# Side-chain swaps in a minibinder against thiopurine S-methyltransferase

The target is thiopurine S-methyltransferase from Gammaproteobacteria, and the binder is a helical minibinder of 67 residues.

Target sequence: MDAQFWHDRWLANQIGFHQSDVNNYLQQYSAQWQLEKGQVIFVPLCGKSLDMLWLLDQGYRVIGIELSAIAVESFFVENKLIPTIRHEGHFTRWMLDELEIWCGDFFDLDPELLPTVHAVYDRAALIALPPEMRPRYQQHLARFLTQGAKELLITLDYPQSLISGPPFAVAEKEVLTLCETQFTVESLSRIELACDNGKFRQAGVQQWTEQVFLLTRL

Starting binder: SREEERFEEQFQDLLYELRDRARAEEDEETGQVIRSYMEQLVRALAERESIEDYRALIAAVREWLAQ

Backbone model:
């Protein structure tokens, strides 16, 4: 399959959605991975994220992992993509050319089952987890990356006492603690914005902070 | 099994036909029916439903497509 296939799919899907539906930080900062076309990006807890289509359009291979079969099904059906599905232990593997989504529990995924992963895109994954799960998550994720490989991490911060989440608040100090033994951490952007989520605004969250980190595997 | 592999091939063929019709379809109600059949086919593949259920689903989709 050549890059034109995904480019054509990307153009066709723009009729049904706006390019603004793809995360702006991903588009702005993905060059920081310093990857070549054909290299592999791992997307944990990927849901039905349109960011994966954007990554495919850029020429990358994409491997996602998602617990919800409904989310994985919706991703393929809504985007009119026809997968091949294989059963492997507790997982189903949903495959189409350069895209592969593992449906099952991320903590059960053995890195040896995947090809070499060249980068990680973490949006809406770390901040979806309650505090007690985050150390285990980040430690497990680190197992998928070799020395020098990079992760783009997008976080949210707000007064956690106002509303429990998810998405949860994960401040920079916590990112540093979670990553201290296995990654270097560079802050690429820190922006305070008006909160645009109605549930959070009603709880008193008027502004929140979005932050983007580049993590480099030690 | 060999019989399940044959159903998978039929499901794939039907999925491609449904996708092609969805691309050409402007009627919202018809588009929803196409999406529902695509969801049912994909779900049956993912969940390894019974052979009888596979046959019933294939027949229903083919009958609808023949209209």
């Amino acid at each position: 399959m050549d890059a034109q296939f995904w480019h054509d799919r990307w153009l066709a899907n723009q009729i049904g959605f706006h390019q603004s539906d793809v995360n702006n930080y991903l588009q702005q900062y993905s060059a920081q991975w310093q990857l070549e076309k054909g290299q592999v990006i791992f997307v944990p807890l990927c849901g039905k994220s349109l960011d994966m289509l954007w990554l495919l359009d850029q020429g990358y291979r994409v491997i996602g992992i998602e617990l919800s079969a409904i989310a994985v099904e919706s991703f393929f059906v809504e985007n009119k993509l026809i997968p091949t599905i294989r059963h492997e232990g507790h997982f189903t593997r949903w495959m189409l050319d350069e895209l592969e989504i593992w449906c099952g529990d991320f903590f059960d995924l053995d890195p040896e089952l995947l090809p070499t992963v060249h980068a990680v895109y973490d949006r809406a994954a770390l901040i979806a987890l309650p505090p007690e799960m985050r150390p285990r998550y980040q430690q497990h994720l680190a197992r998928f990356l070799t020395q020098g490989a990079k992760e783009l991490l997008i976080t949210l911060d707000y007064p956690q006492s106002l509303i429990s989440g998810p998405p949860f608040a994960v401040a920079e100090k916590e990112v540093l603690t979670l990553c201290e033994t296995q990654f270097t951490v560079e802050s690429l952007s820190r922006i305070e914005l008006a909160c645009d989520n109605g549930k959070f605004r009603q709880a008193g969250v008027q502004q929140w902070t979005e932050q983007v980190f580049l993590l480099t595997r030690l | 099994s060999r019989e399940e592999e044959r159903f998978e091939e039929q499901f794939q063929d039907l999925l491609y036909e449904l996708r092609d019709r969805a691309r050409a379809e402007e009627d919202e109600e018809t588009g929803q029916v196409i999406r529902s059949y695509m969801e049912q086919l994909v779900r049956a593949l993912a969940e390894r439903e019974s052979i009888e259920d596979y046959r019933a689903l294939i027949a229903a989709v083919r009958e609808w497509l023949a209209q």

The target's site comprises a helix bearing Glu73, Ser74, Phe76 and Val77, a loop from Lys80 to Pro83, and strands carrying Thr84, Ile85, His87 and Trp94.

All structures and binding outcomes here come from computer models, not measurements. Each round swaps binder residues in the baseline, the best design so far, and ranks the variant against it.

## Round 1: Ala22 to Phe, Arg48 to Thr

What do these swaps do to the interaction?

Result: They are predicted to loosen it, so the baseline stays. Ala22 grazes the target's Lys80, while Arg48 rests against its His87 and hydrogen-bonds to it. Shorter threonine may lose that reach, but the variant cannot be placed reliably, leaving the cause open.

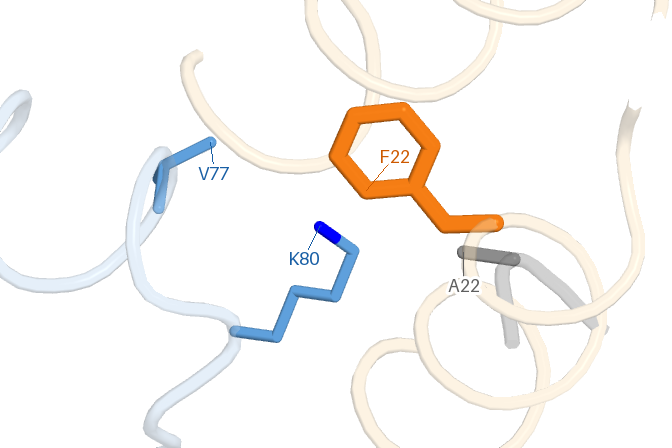
Ala22 to Phe, with the old side chain gray, the new one orange, and target Val77 and Lys80 blue. Dashes in these pictures mark polar contacts in a single prediction; only those that persist from model to model count as bonds in the text.

## Round 2: Val42 to Phe

Is the Phe42 variant predicted to be the better binder?

Result: Yes, far better, and it becomes the baseline. On the binder's second helix, valine packs only against the target's Trp94. Phenylalanine also reaches Phe76, Val77, Ile82 and Pro83, probably filling a hydrophobic hollow that valine leaves partly empty.

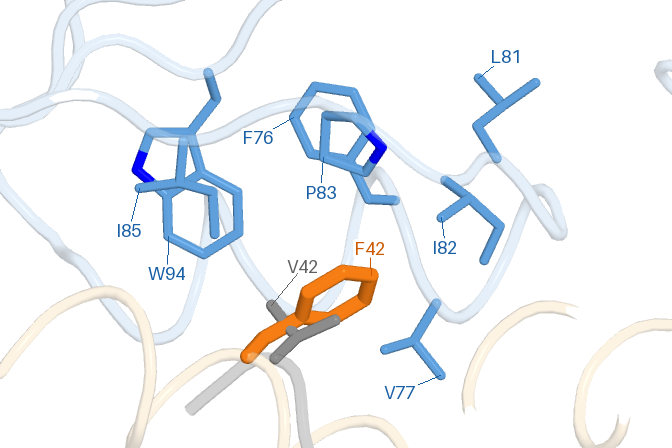
Val42 to Phe among target Phe76, Val77, Ile82, Pro83 and Trp94.

## Round 3: Tyr16 to Leu, Met38 to Trp

Does this pair raise, lower or preserve binding?

Result: It sharply lowers predicted binding and is dropped. Tyr16 lies against the target's Ile82, and Met38 against its Val77. The variant has no dependable pose; the lost ring, the bulky tryptophan or both could be responsible.

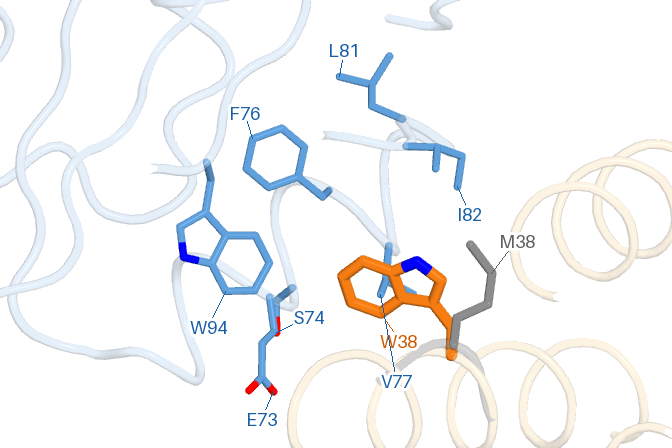
Met38 to Trp, overlaid on the baseline pose, near target Phe76, Val77 and Ile82.

## Round 4: Tyr16 to Ile, Phe42 to Trp

Is this variant better, worse or tied?

Result: Far worse in prediction, and the baseline stands. Both original rings touch the target's Ile82, so the swaps may disturb one shared patch. The new contacts cannot be modelled with confidence.

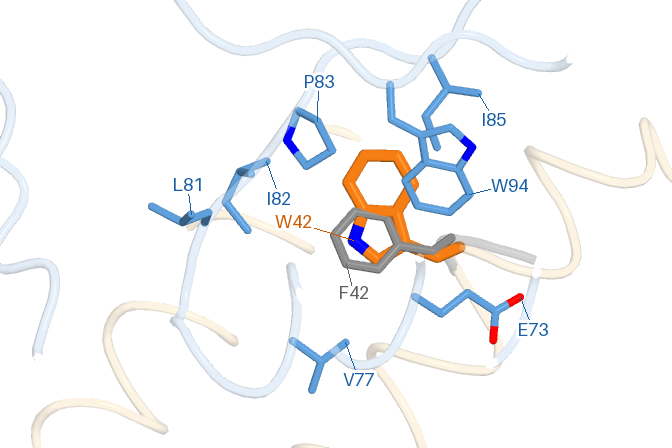
Phe42 to Trp, overlaid on the baseline pose, near target Val77, Ile82 and Trp94.

## Round 5: Arg43 to Lys, Ala46 to Leu

Do these swaps improve or worsen binding?

Result: They greatly worsen computed binding, and neither is kept. Arg43 forms a salt bridge with the target's Glu73, and Ala46's backbone hydrogen-bonds to its His87. Lysine keeps the charge but changes the geometry, and leucine may crowd its neighbours, though no reliable pose confirms either idea.

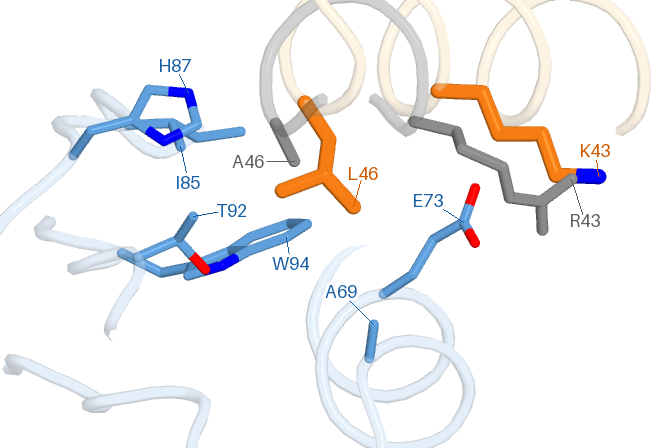
Arg43 to Lys and Ala46 to Leu, with target Glu73, His87 and Trp94.

## Round 6: Gln12 to Tyr, Arg23 to Ile

Do these swaps make a better binder?

Result: Yes, by prediction, and both join the baseline. Gln12 only brushes the target's loop, whereas tyrosine packs against Ile82 and hydrogen-bonds to the backbone of Pro83 and Ile85. Ile23 settles against the target's Lys80, which the like-charged arginine hardly touches. Either change could supply the gain.

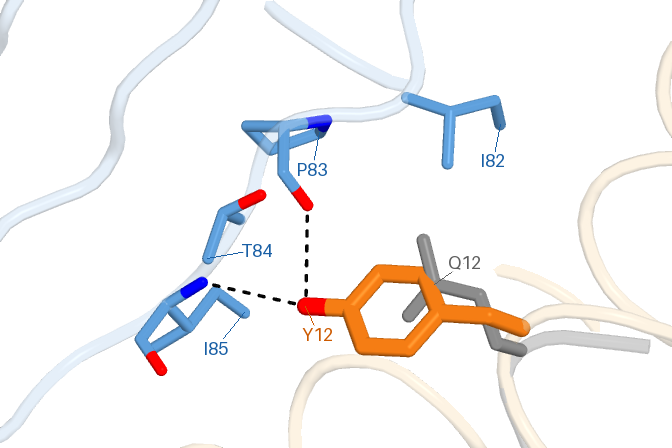
Gln12 to Tyr beside target Ile82, Pro83, Thr84 and Ile85.

## Round 7: Tyr12 to Trp, Phe42 to Val

What happens to the interaction with this pair?

Result: It is expected to loosen greatly, so the baseline holds. The swaps remove Tyr12's hydroxyl and Phe42's ring, and no convincing pose emerges. Round 2 suggests that valine accounts for much of the loss; tryptophan's share is unknown.

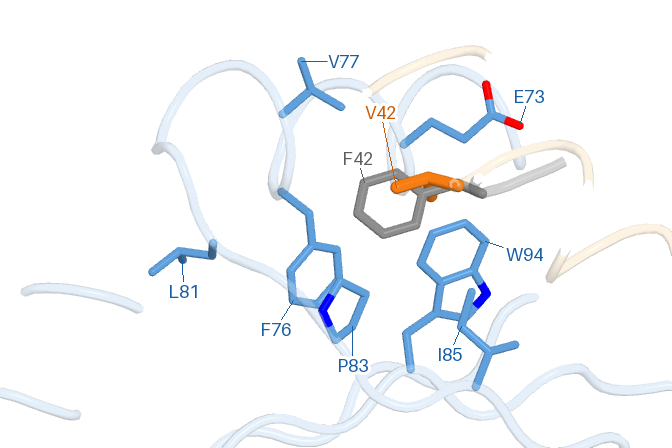
Phe42 to Val among target Phe76, Val77, Pro83 and Trp94.

## Round 8: Phe42 to Trp

Is the Trp42 variant predicted to be the better binder?

Result: No, far worse, and Phe42 stays. Phenylalanine nestles among the target's Val77, Ile82, Pro83, Ile85 and Trp94. With tryptophan alone changed, the binder's placement becomes uncertain, suggesting that the hollow cannot accommodate a double ring.

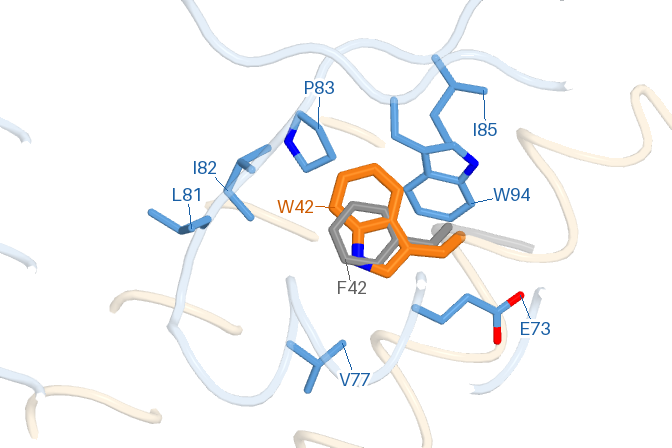
Phe42 to Trp among target Val77, Ile82, Pro83, Ile85 and Trp94.

## Round 9: Tyr16 to Ile, Asp20 to Ile

Do two isoleucines here raise, lower or preserve binding?

Result: They lower modelled binding steeply and are discarded. Tyr16 leans on the target's Ile82, while Asp20 has no lasting target contact. The variant's pose is unresolved, but a third loss after removing the ring at binder position 16 points toward that swap.

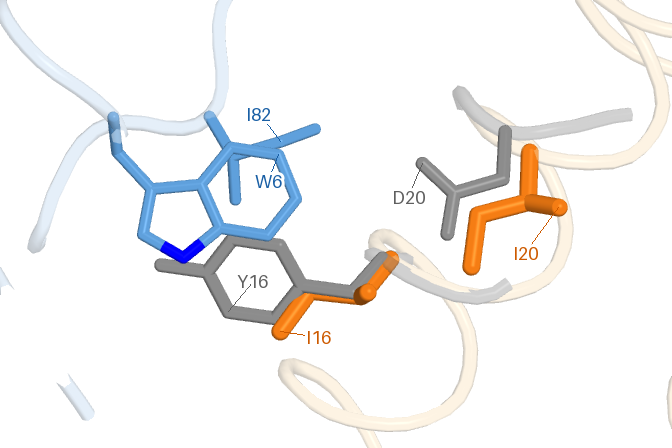
Tyr16 to Ile and Asp20 to Ile, overlaid on the baseline pose, with target Trp6 and Ile82.

## Round 10: Ala22 to Leu, Glu39 to Met

Which describes this variant: better, worse or tied?

Result: Predicted better, and it becomes the baseline. Leu22 keeps alanine's contact with the target's Lys80. Glu39 packs against the target's Val77, and methionine adds Glu73 and Ser74. Broader packing and less negative charge near Glu73 may help, though leucine could contribute too.

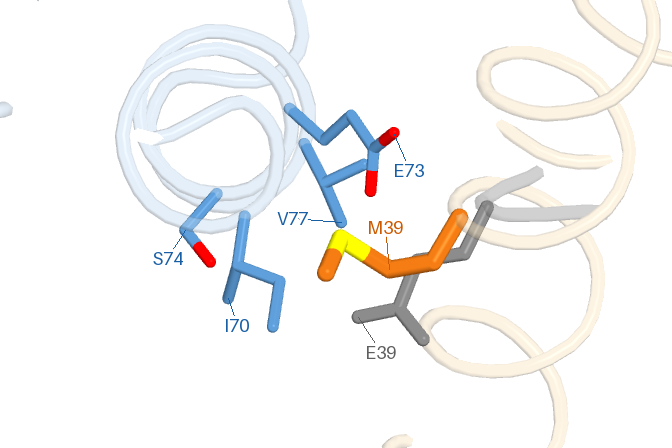
Glu39 to Met facing target Glu73, Ser74 and Val77.

## Round 11: Phe7 to Leu, Phe11 to Ile

Does replacing these two rings improve or worsen binding?

Result: It improves predicted binding, and both swaps carry forward. Neither position touches the target steadily, before or after. The binder's Tyr12 shifts from the target's Ile82 to Thr84 and loses its hydrogen bond to Pro83. These contacts do not explain the gain.

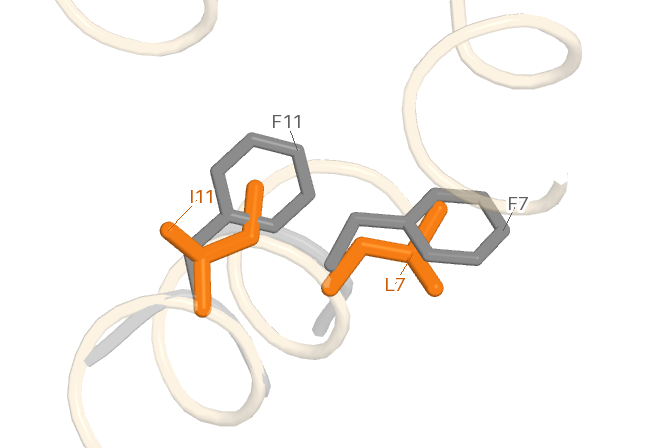
Phe7 to Leu and Phe11 to Ile, with no target residue near enough to draw.

## Round 12: Leu15 to Phe, Met39 to Asn

Does this pair make a better binder?

Result: No, the prediction is far worse, and the baseline stays. Phe15 meets the target's Ile82 as leucine does, but Asn39 only skims the target helix that methionine covers. Lost packing may matter, as may the extra bulk at binder position 15.

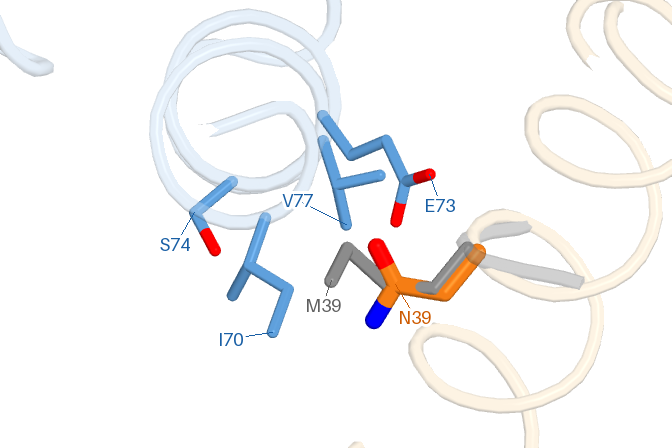
Met39 to Asn facing target Glu73, Ser74 and Val77.

## Round 13: Glu47 to Gln, Asp53 to Gly

What does removing these two charges do to the interaction?

Result: Nothing notable is predicted, and neither swap is kept. Neither the old nor the new residues contact the target consistently, which fits the tie.

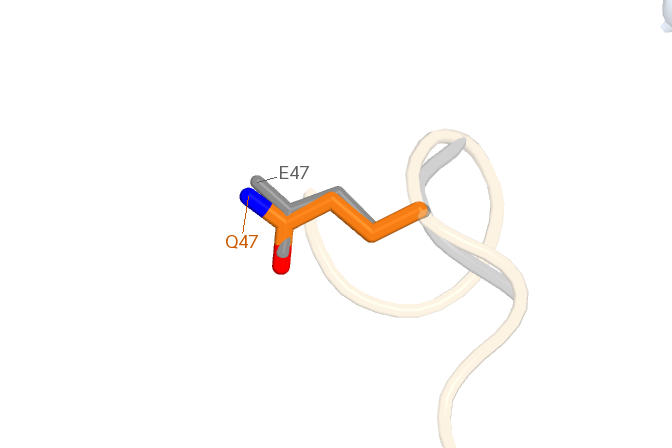
Glu47 to Gln, with no target residue near enough to draw.

## Round 14: Tyr12 to Glu, Met39 to His

Is this variant predicted to be the better binder?

Result: No, comparable, so the baseline remains. Glu12 gives up tyrosine's contacts with the target's Thr84 and Ile85. His39 keeps methionine's packing and adds a hydrogen bond to the target's Glu73. The effects may cancel, or both may be small.

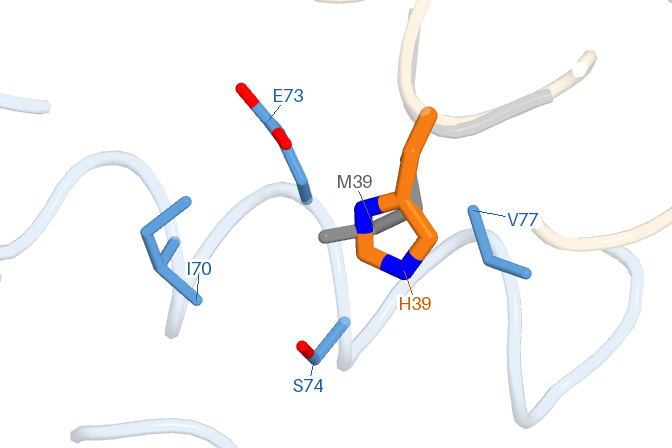
Met39 to His facing target Glu73, Ser74 and Val77.

## Round 15: Phe42 to Tyr, Arg48 to His

Do these swaps raise, lower or preserve binding?

Result: They lower computed binding and are dropped. Tyr42 keeps most of the ring's contacts, losing the target's Ile82 but hydrogen-bonding to its Leu81 backbone. His48 retains contact with the target's His87 and adds a hydrogen bond. Burying a hydroxyl may cost more than these bonds repay, though neither swap is isolated.

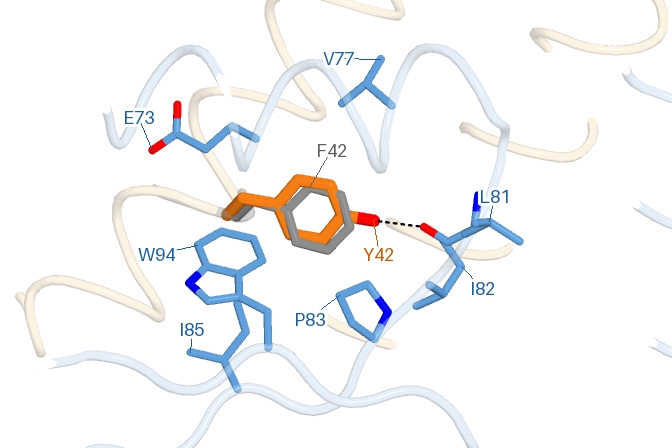
Phe42 to Tyr among target Val77, Leu81, Pro83 and Trp94.

## Round 16: Tyr16 to Phe, Met39 to Val

Does this pair rank better, worse or tied?

Result: A predicted tie, leaving the baseline unchanged. Phe16 still rests on the target's Ile82, suggesting that tyrosine's hydroxyl is dispensable. Val39 loses the target's Glu73 and Ser74 but keeps Val77, which may be the contact that counts.

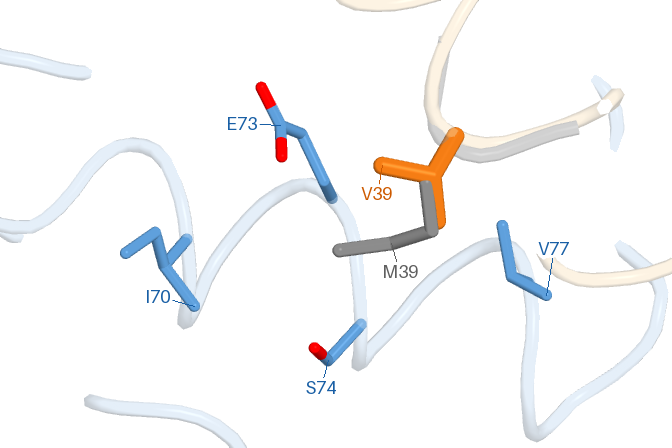
Met39 to Val facing target Glu73, Ser74 and Val77.

## Round 17: Arg35 to Trp, Arg43 to Tyr

Do these aromatic swaps improve or worsen binding?

Result: They greatly worsen predicted binding, and both arginines stay. Arg35 lies against the target's Val77, and Arg43 pairs with its Glu73. Tyrosine cannot form that salt bridge, a plausible cause, but the variant has no trustworthy pose.

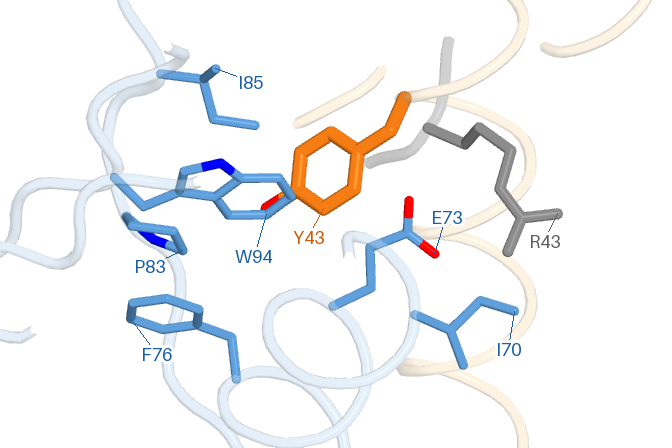
Arg43 to Tyr, overlaid on the baseline pose, near target Glu73, Ile85 and Trp94.

## What does this target want from a binder?

The best design is the round 11 variant, predicted to bind far better than the start. It carries Phe7 to Leu, Phe11 to Ile, Gln12 to Tyr, Ala22 to Leu, Arg23 to Ile, Glu39 to Met and Val42 to Phe.

Final binder: SREEERLEEQIYDLLYELRDRLIAEEDEETGQVIRSYMMQLFRALAERESIEDYRALIAAVREWLAQ

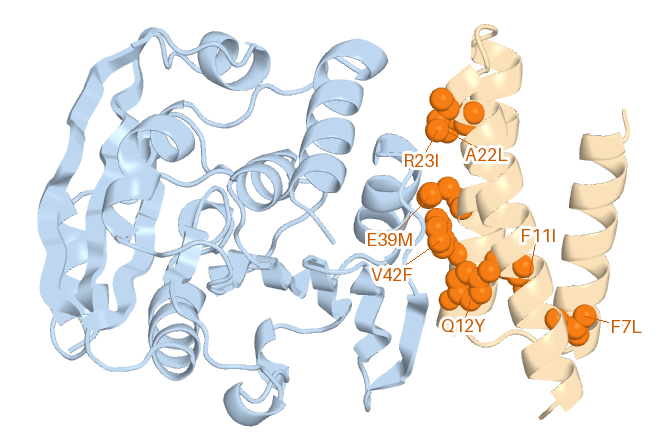
The final complex, with the target pale blue, the binder pale orange and changed side chains as orange spheres.

Above all, the predictions favor phenylalanine at binder position 42, among the target's Phe76, Val77, Ile82, Pro83 and Trp94. Valine appears too small and tryptophan too large; tyrosine, tried only in a pair, may be too polar.

The remaining preferences rest on paired swaps. On the binder's first helix, the predictions favor tyrosine or phenylalanine at 16 and leucine at 15 against the target's Ile82, with aliphatic residues at 22 and 23 against its Lys80. Binder Tyr12 suits the target's strand but may be replaceable, while Leu7 and Ile11 together help for unclear reasons.

On the second helix, they favor a residue at 39 that packs against the target's Val77, such as methionine, histidine or valine, along with Arg43 for the salt bridge and small Ala46 beside the target's His87. Swaps to treat warily include asparagine at binder position 39, tryptophan at 35 or 38, and any that remove the ring at 16.